# Side-chain variants of a minibinder against an aromatic ring hydroxylating enzyme

The target was an aromatic ring hydroxylating enzyme from Verrucomicrobiota.

Target sequence: MGPTKEDVYSALRTCQDPEIPVNIVDLGLVYSVDLAPSAEGAVASVKMTLTSTGCPMSNAIAGEVHKKLLQVPGIRQASVEIVWEPQWRPEMITEEGRRNLNLV

Starting minibinder sequence: SERLRKQFENFMYNSAKQDLEKGLSKEKIKEILEYREEIFIKFVRYLKNGGKDEKKTIKEIKKIGVKIMKIILNQ

In silico complex, binder last:
């Protein structure tokens, strides 16, 4: 059975923000997930942002996300794009993210 | 290095500008900038030490990051 968007989101939840101990999905940093078939397997495309523009650790998190996506069975190619529009806002944090921030 | 310091100073300026646009008070923005300087000092120390103690450094940085996020969330 091929990969699903939920498989992609599960992989993304293993990636934490470099400064905040909450995964990038629950911080509201993942703006879109596209999963397309190809002749050689699925191609995952993720657009995401960071809590502050120009964070020096942005390349590290993009690399971690790319690596985790390729570890999902059936994903042959992955792309990760850091975008700055729309600008991240605290209201984008999920209920689970808010719960985790209060516990830490 | 001077290049890394300039990158960090640009990051701090942009962060403060965004926080002001989000409606944070100047007092909260100043507090956030002080925490970001603390993170930068720890990150530079980690790089100068050849990347040793990575897990400890990440843990220390994330403790400060929680403080920043709590200021942003007004908690």
């Amino acid at each position: 059975m091929g990969p699903t968007k939920e498989d992609v989101y599960s992989a993304l939840r293993t990636c934490q923000d470099p400064e905040i101990p909450v995964n990038i999905v629950d911080l509201g940093l993942v703006y879109s997930v596209d999963l397309a078939p190809s002749a050689e397997g699925a191609v995952a495309s993720v657009k995401m942002t960071l809590t502050s523009t120009g964070c020096p650790m942005s390349n590290a998190i993009a690399g971690e996300v790319h690596k985790k996506l390729l570890q999902v069975p059936g994903i042959r190619q992955a792309s990760v794009e850091i975008v700055w529009e729309p600008q991240w806002r605290p209201e984008m944090i999920t209920e689970e993210g808010r719960r985790n921030l209060n516990l830490v | 290095s001077e290049r890394l310091r300039k990158q960090f100073e640009n990051f701090m300026y942009n962060s403060a500008k965004q926080d002001l646009e989000k409606g944070l008070s100047k007092e909260k923005i100043k507090e956030i900038l002080e925490y970001r300087e603390e993170i930068f000092i720890k990150f530079v120390r980690y790089l100068k030490n050849g990347g040793k103690d990575e897990k400890k450094t990440i843990k220390e940085i994330k403790k400060i990051g929680v403080k920043i996020m709590k200021i942003i969330l007004n908690q």

All structures and binding outcomes described here were predicted by computation, and none was measured.

## Helices 1 and 3

For the variant with arginine in place of the binder's Gln18, predicted binding deteriorated. Neither this helix 1 candidate nor the starting design could be placed reliably on the target, so no contacts explained the difference. The starting design remained the parent, the best sequence so far and the basis for the next mutation.

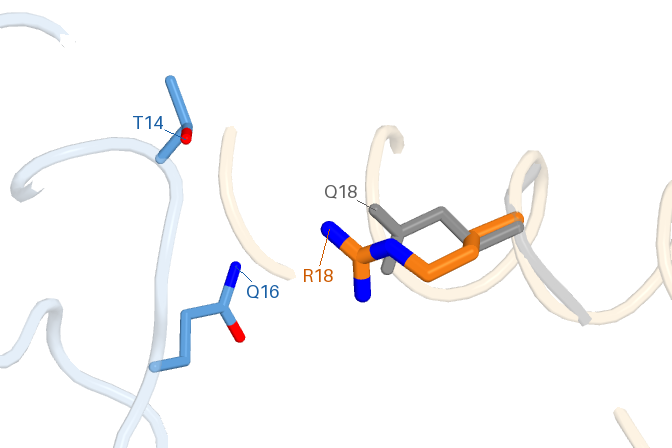
Arginine (orange) in place of Gln18 (gray), with target Thr14 and Gln16 (blue) and the old binder superimposed on the new pose. The close-ups each come from a single predicted structure, whose polar contacts are dashed; some don't hold up in repeat predictions, and the text doesn't count them.

The candidate with phenylalanine in place of Leu73, on helix 3, showed poorer predicted binding. Its position on the target was also uncertain, which left the cost of the larger, aromatic side chain unexplained.

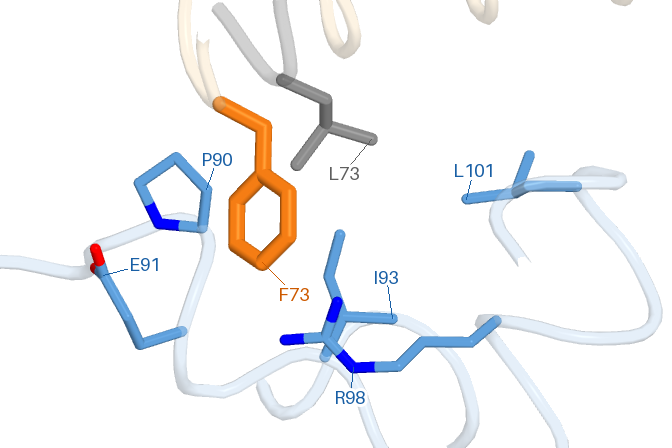
Phenylalanine in place of Leu73, with target Pro90, Ile93, Arg98 and Leu101.

The sequence containing histidine in place of Lys62 was predicted to bind more tightly, and it adopted a well-defined pose. From helix 3, His62 lay against target Gln16, Glu19, Ile20 and Pro21 and hydrogen-bonded to the backbone of Asp17. A compact polar ring probably fitted this loop better than a long, flexible lysine. This candidate became the parent.

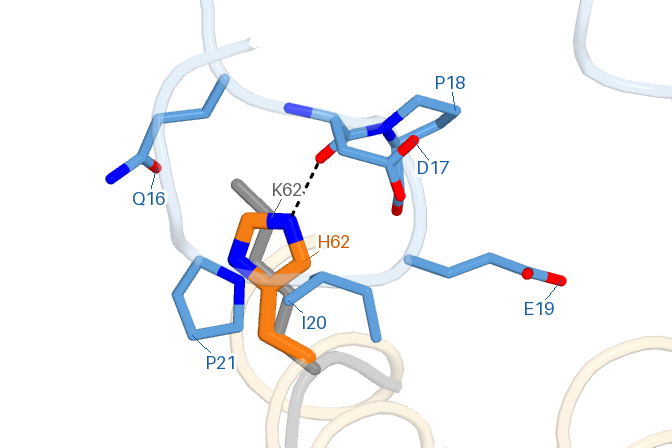
Histidine in place of Lys62, with the target loop from Gln16 to Pro21.

## Around target Glu19 and Pro21

With phenylalanine in place of the binder's Ile39, binding was predicted to deteriorate. The isoleucine, on helix 2, had rested against target Glu19, whereas the candidate had no dependable pose. The ring may have been too bulky for that space.

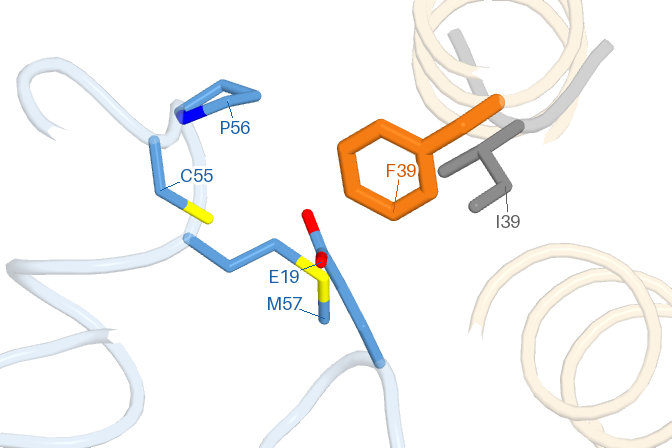
Phenylalanine in place of Ile39, with target Glu19, Cys55, Pro56 and Met57.

The variant with asparagine in place of Val66 showed far poorer predicted binding. Valine had made nonpolar contact with target Pro21 and Val104, and after the mutation the complex could not be modelled with confidence. An amide is costly to bury without hydrogen-bond partners, which could account for the loss.

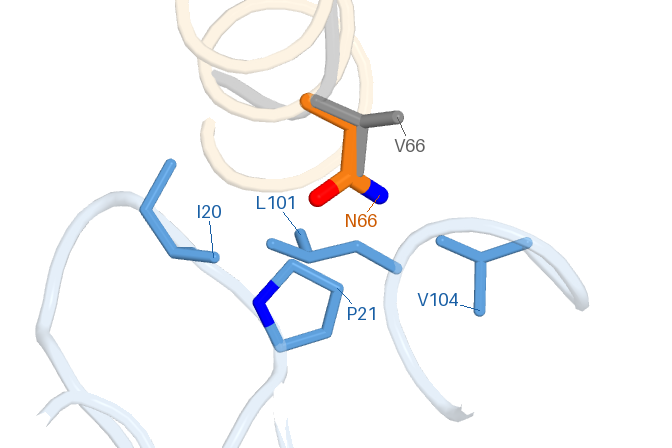
Asparagine in place of Val66, overlaid on the parent's pose, with target Ile20, Pro21, Leu101 and Val104.

The sequence containing asparagine in place of Ile61 was predicted to bind much more loosely. Ile61 had lain against target Glu19, but the candidate's placement was unresolved. Even glutamate has a hydrocarbon stem, and a nonpolar neighbour may have covered it better.

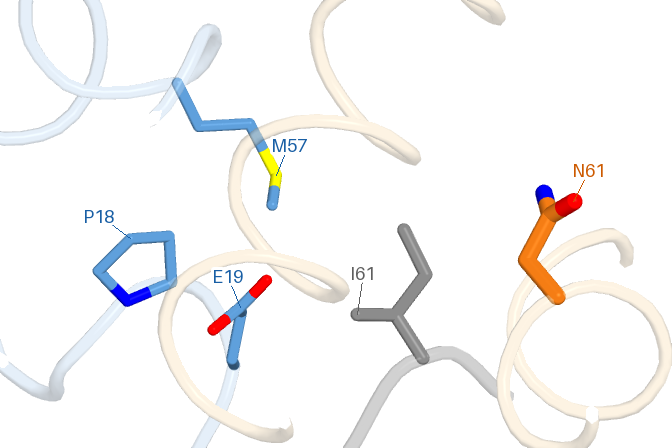
Asparagine in place of Ile61, overlaid on the parent's pose, with target Pro18, Glu19 and Met57.

For the candidate with tyrosine in place of Val66, modelled binding weakened. Where valine had met target Pro21 and Val104, tyrosine leaned on Leu101 and hydrogen-bonded to its backbone and to Asn102. The binder's Lys70 also gained contacts along target Leu101 to Leu103. These additions apparently did not make up for the fit of a small nonpolar group beside Pro21, and valine was kept.

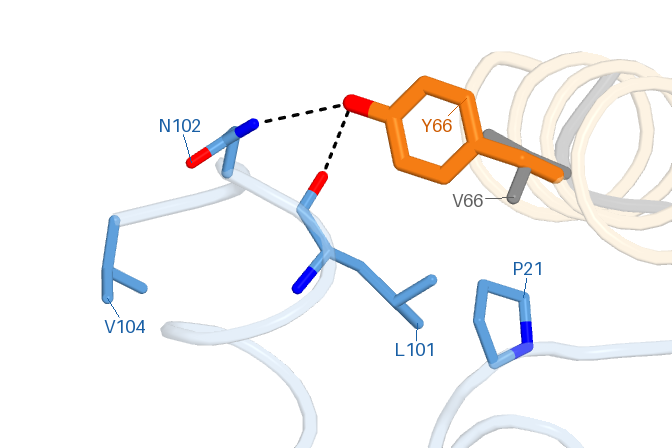
Tyrosine in place of Val66, with target Pro21, Leu101, Asn102 and Val104.

The variant with methionine in place of Arg36 showed poorer predicted binding. From helix 2, arginine had formed a salt bridge with target Glu19 and a hydrogen bond with Ser52, while the uncharged methionine found no lasting partner. Binder Ile61 gained contact with target Met57, but other interactions disappeared, including a hydrogen bond from binder Gln18 to target Thr53. The cost may therefore have extended beyond the mutated site.

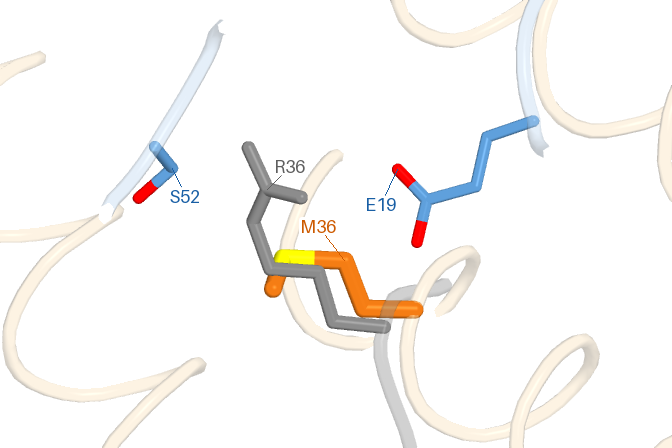
Methionine in place of Arg36, with target Glu19 and Ser52.

## The C-terminal part of helix 3

The sequence containing tryptophan in place of Lys70 was predicted to bind far more loosely. Lysine had donated a hydrogen bond to the backbone of target Val104, and the candidate lacked a reliable pose. A rigid indole presumably could not reproduce the reach of the flexible amine.

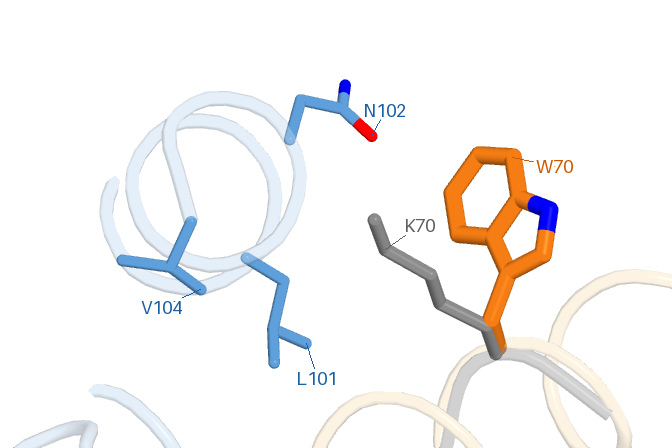
Tryptophan in place of Lys70, with target Leu101, Asn102 and Val104.

With glutamate in place of Leu73, predicted binding deteriorated sharply, and the pose became uncertain. Leucine had only grazed target Pro90, Ile93, Arg98 and Leu101, so its contacts hardly explained so large an effect. A charge may have been poorly tolerated beside this mostly nonpolar patch.

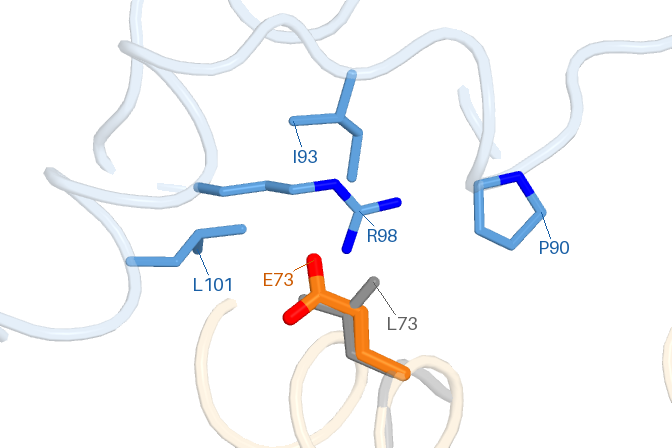
Glutamate in place of Leu73, overlaid on the parent's pose, with target Pro90, Ile93, Arg98 and Leu101.

The candidate with aspartate in place of Leu73 also showed much poorer predicted binding and no settled pose. Target Arg98 evidently rescued neither acid, and aspartate's low helix propensity may have added to the penalty. The parent still carried only the His62 mutation.

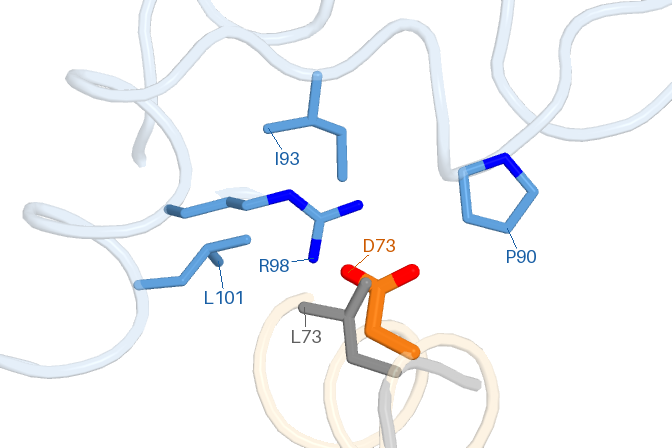
Aspartate in place of Leu73, overlaid on the parent's pose, with target Pro90, Ile93, Arg98 and Leu101.

## Along the target loop from Thr51 to Met57

The sequence containing arginine in place of the binder's Gln18, this time alongside His62, was predicted to bind more loosely. Glutamine had hydrogen-bonded to the backbone and side chain of target Thr53 and touched Gln87. The arginine candidate could not be positioned with confidence, which suggested that the shorter, neutral amide suited this site better.

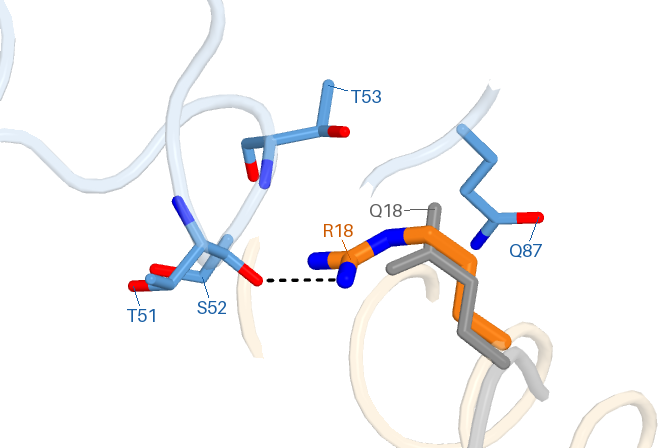
Arginine in place of Gln18, with target Thr51, Ser52, Thr53 and Gln87.

For the variant with tryptophan in place of Phe11, predicted binding improved greatly. Phenylalanine, on helix 1, had covered target Ser52, Gly54, Cys55 and Pro56. Tryptophan kept the packing from Gly54 to Pro56 and hydrogen-bonded to Ser52, which lost its bond to binder Arg36. Further along the helix, Asn14 and Gln18 settled against target Thr53, and Lys22 hydrogen-bonded to target Gln87. The indole probably helped by combining a broad face with a donor that phenylalanine lacks. This candidate became the parent.

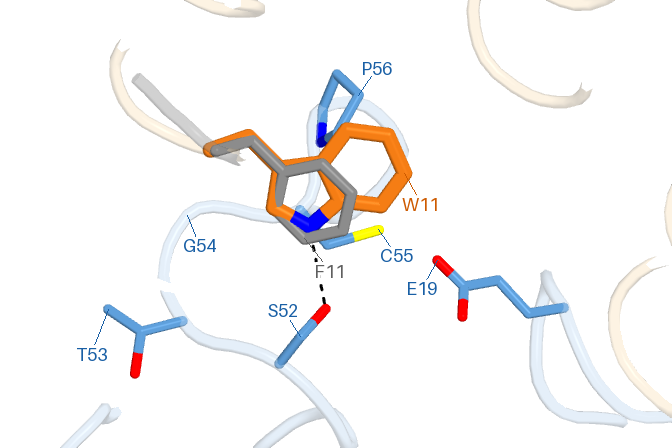
Tryptophan in place of Phe11, with target Glu19 and Ser52 to Pro56.

The candidate with threonine in place of Arg36 showed far poorer predicted binding. The salt bridge to target Glu19 vanished, and threonine made no persistent contact. Binder Trp11 and His62 gained interactions, but Gln18 lost its packing against target Thr53 and Gln87 and its bond to the Thr53 backbone. As with methionine, removing the arginine seemed to disturb helix 1.

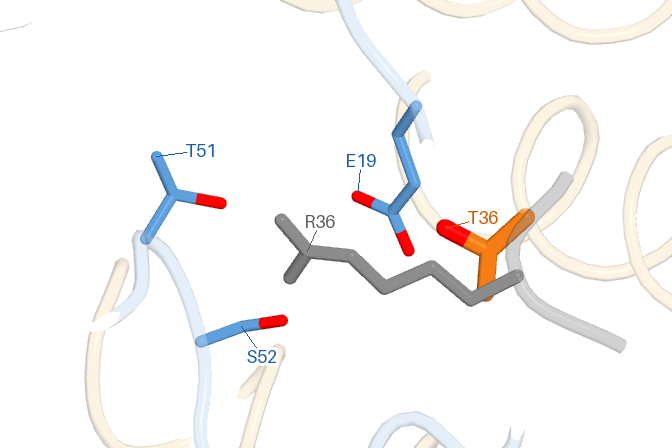
Threonine in place of Arg36, with target Glu19, Thr51 and Ser52.

The sequence containing tryptophan in place of Gln7 was predicted to bind more loosely. Both side chains touched target Pro56, so the larger ring won no new partner. Meanwhile, binder Gln18 and Ile39 lost their packing against target Thr53 and Met57, respectively, perhaps because the added bulk shifted the binder.

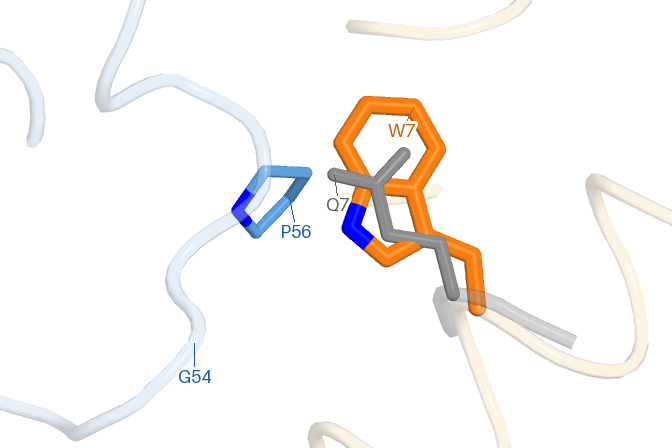
Tryptophan in place of Gln7, with target Gly54 and Pro56.

With isoleucine in place of Phe40, computed binding declined. The phenyl ring had reached from helix 2 to target Pro56, which the shorter isoleucine apparently could not do. Binder Phe8 picked up contact with that proline, but Asn14 and Gln18 no longer nestled against target Thr53, among other rearrangements. Phenylalanine was retained.

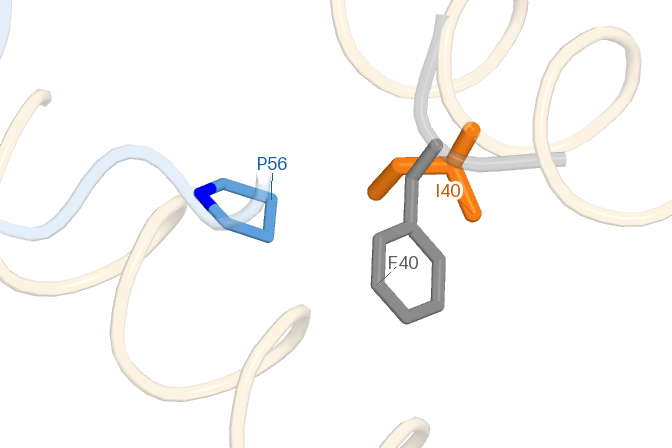
Isoleucine in place of Phe40, with target Pro56.

## Beside target Pro90

The variant with isoleucine in place of the binder's Lys22 showed better predicted binding. Isoleucine gave up lysine's hydrogen bond to target Gln87 but stayed against Pro90, whose nonpolar ring plausibly favored a hydrocarbon partner. Binder Gln18 gained hydrogen bonds to the backbones of target Thr51 and Trp88, and binder Met69 met Thr51. Some packing by binder Gln18 and Ile39 was lost, as was the salt bridge from Arg36 to target Glu19, so that bridge was apparently not essential here. The mutation was kept.

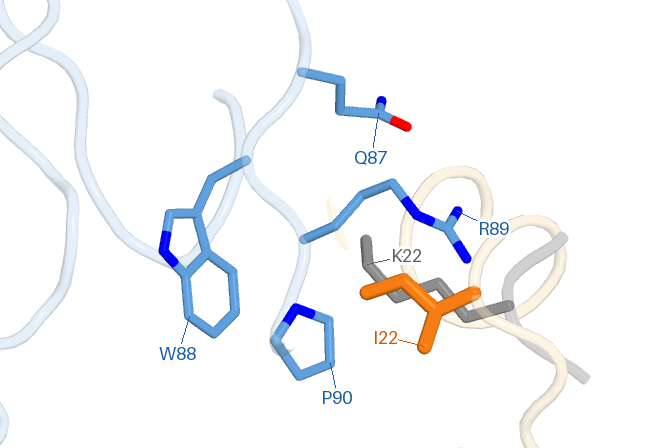
Isoleucine in place of Lys22, with target Gln87, Trp88, Arg89 and Pro90.

## The whole interface

The best candidate combined Trp11, Ile22 and His62. It had a confidently modelled interface and was predicted to bind far better than the starting design.

Final sequence: SERLRKQFENWMYNSAKQDLEIGLSKEKIKEILEYREEIFIKFVRYLKNGGKDEKKTIKEIHKIGVKIMKIILNQ

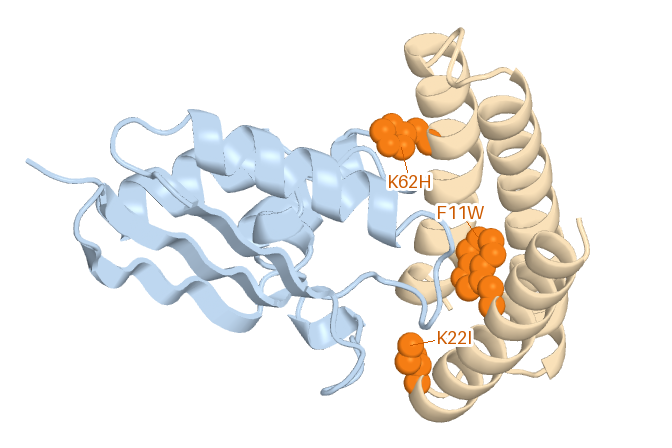
The final complex, with the target in pale blue, the binder in pale orange and the side chains that differ from the start as orange spheres.

The predictions favored a binder that covered the target's loops with nonpolar surface and offered hydrogen bonds to their exposed polar groups. On helix 1, this meant tryptophan at position 11 against target Ser52 and Gly54 to Pro56, glutamine at 18 between the Thr53 and Trp88 loops, and isoleucine at 22 against Pro90. Helix 2 supplied isoleucine at 39 beside target Glu19 and aromatic rings at 40 and 43 against Pro56, although 43 was never varied. On helix 3, the preference was for histidine at 62 against target Asp17 to Pro21, with aliphatic residues at 61, 66 and 73. Binder Met69 and Ile72 added packing but were likewise untested.

The predictions argued against asparagine at binder positions 61 and 66, acids at 73, arginine at 18 and isoleucine at 40. They also favored keeping Arg36 and Lys70, even though neither held a steady contact in the final complex. Bulk alone offered no advantage: aromatic replacements at 7, 39, 66, 70 and 73 all weakened predicted binding, while the larger ring favored at 11 preserved the packing around it and added a hydrogen bond.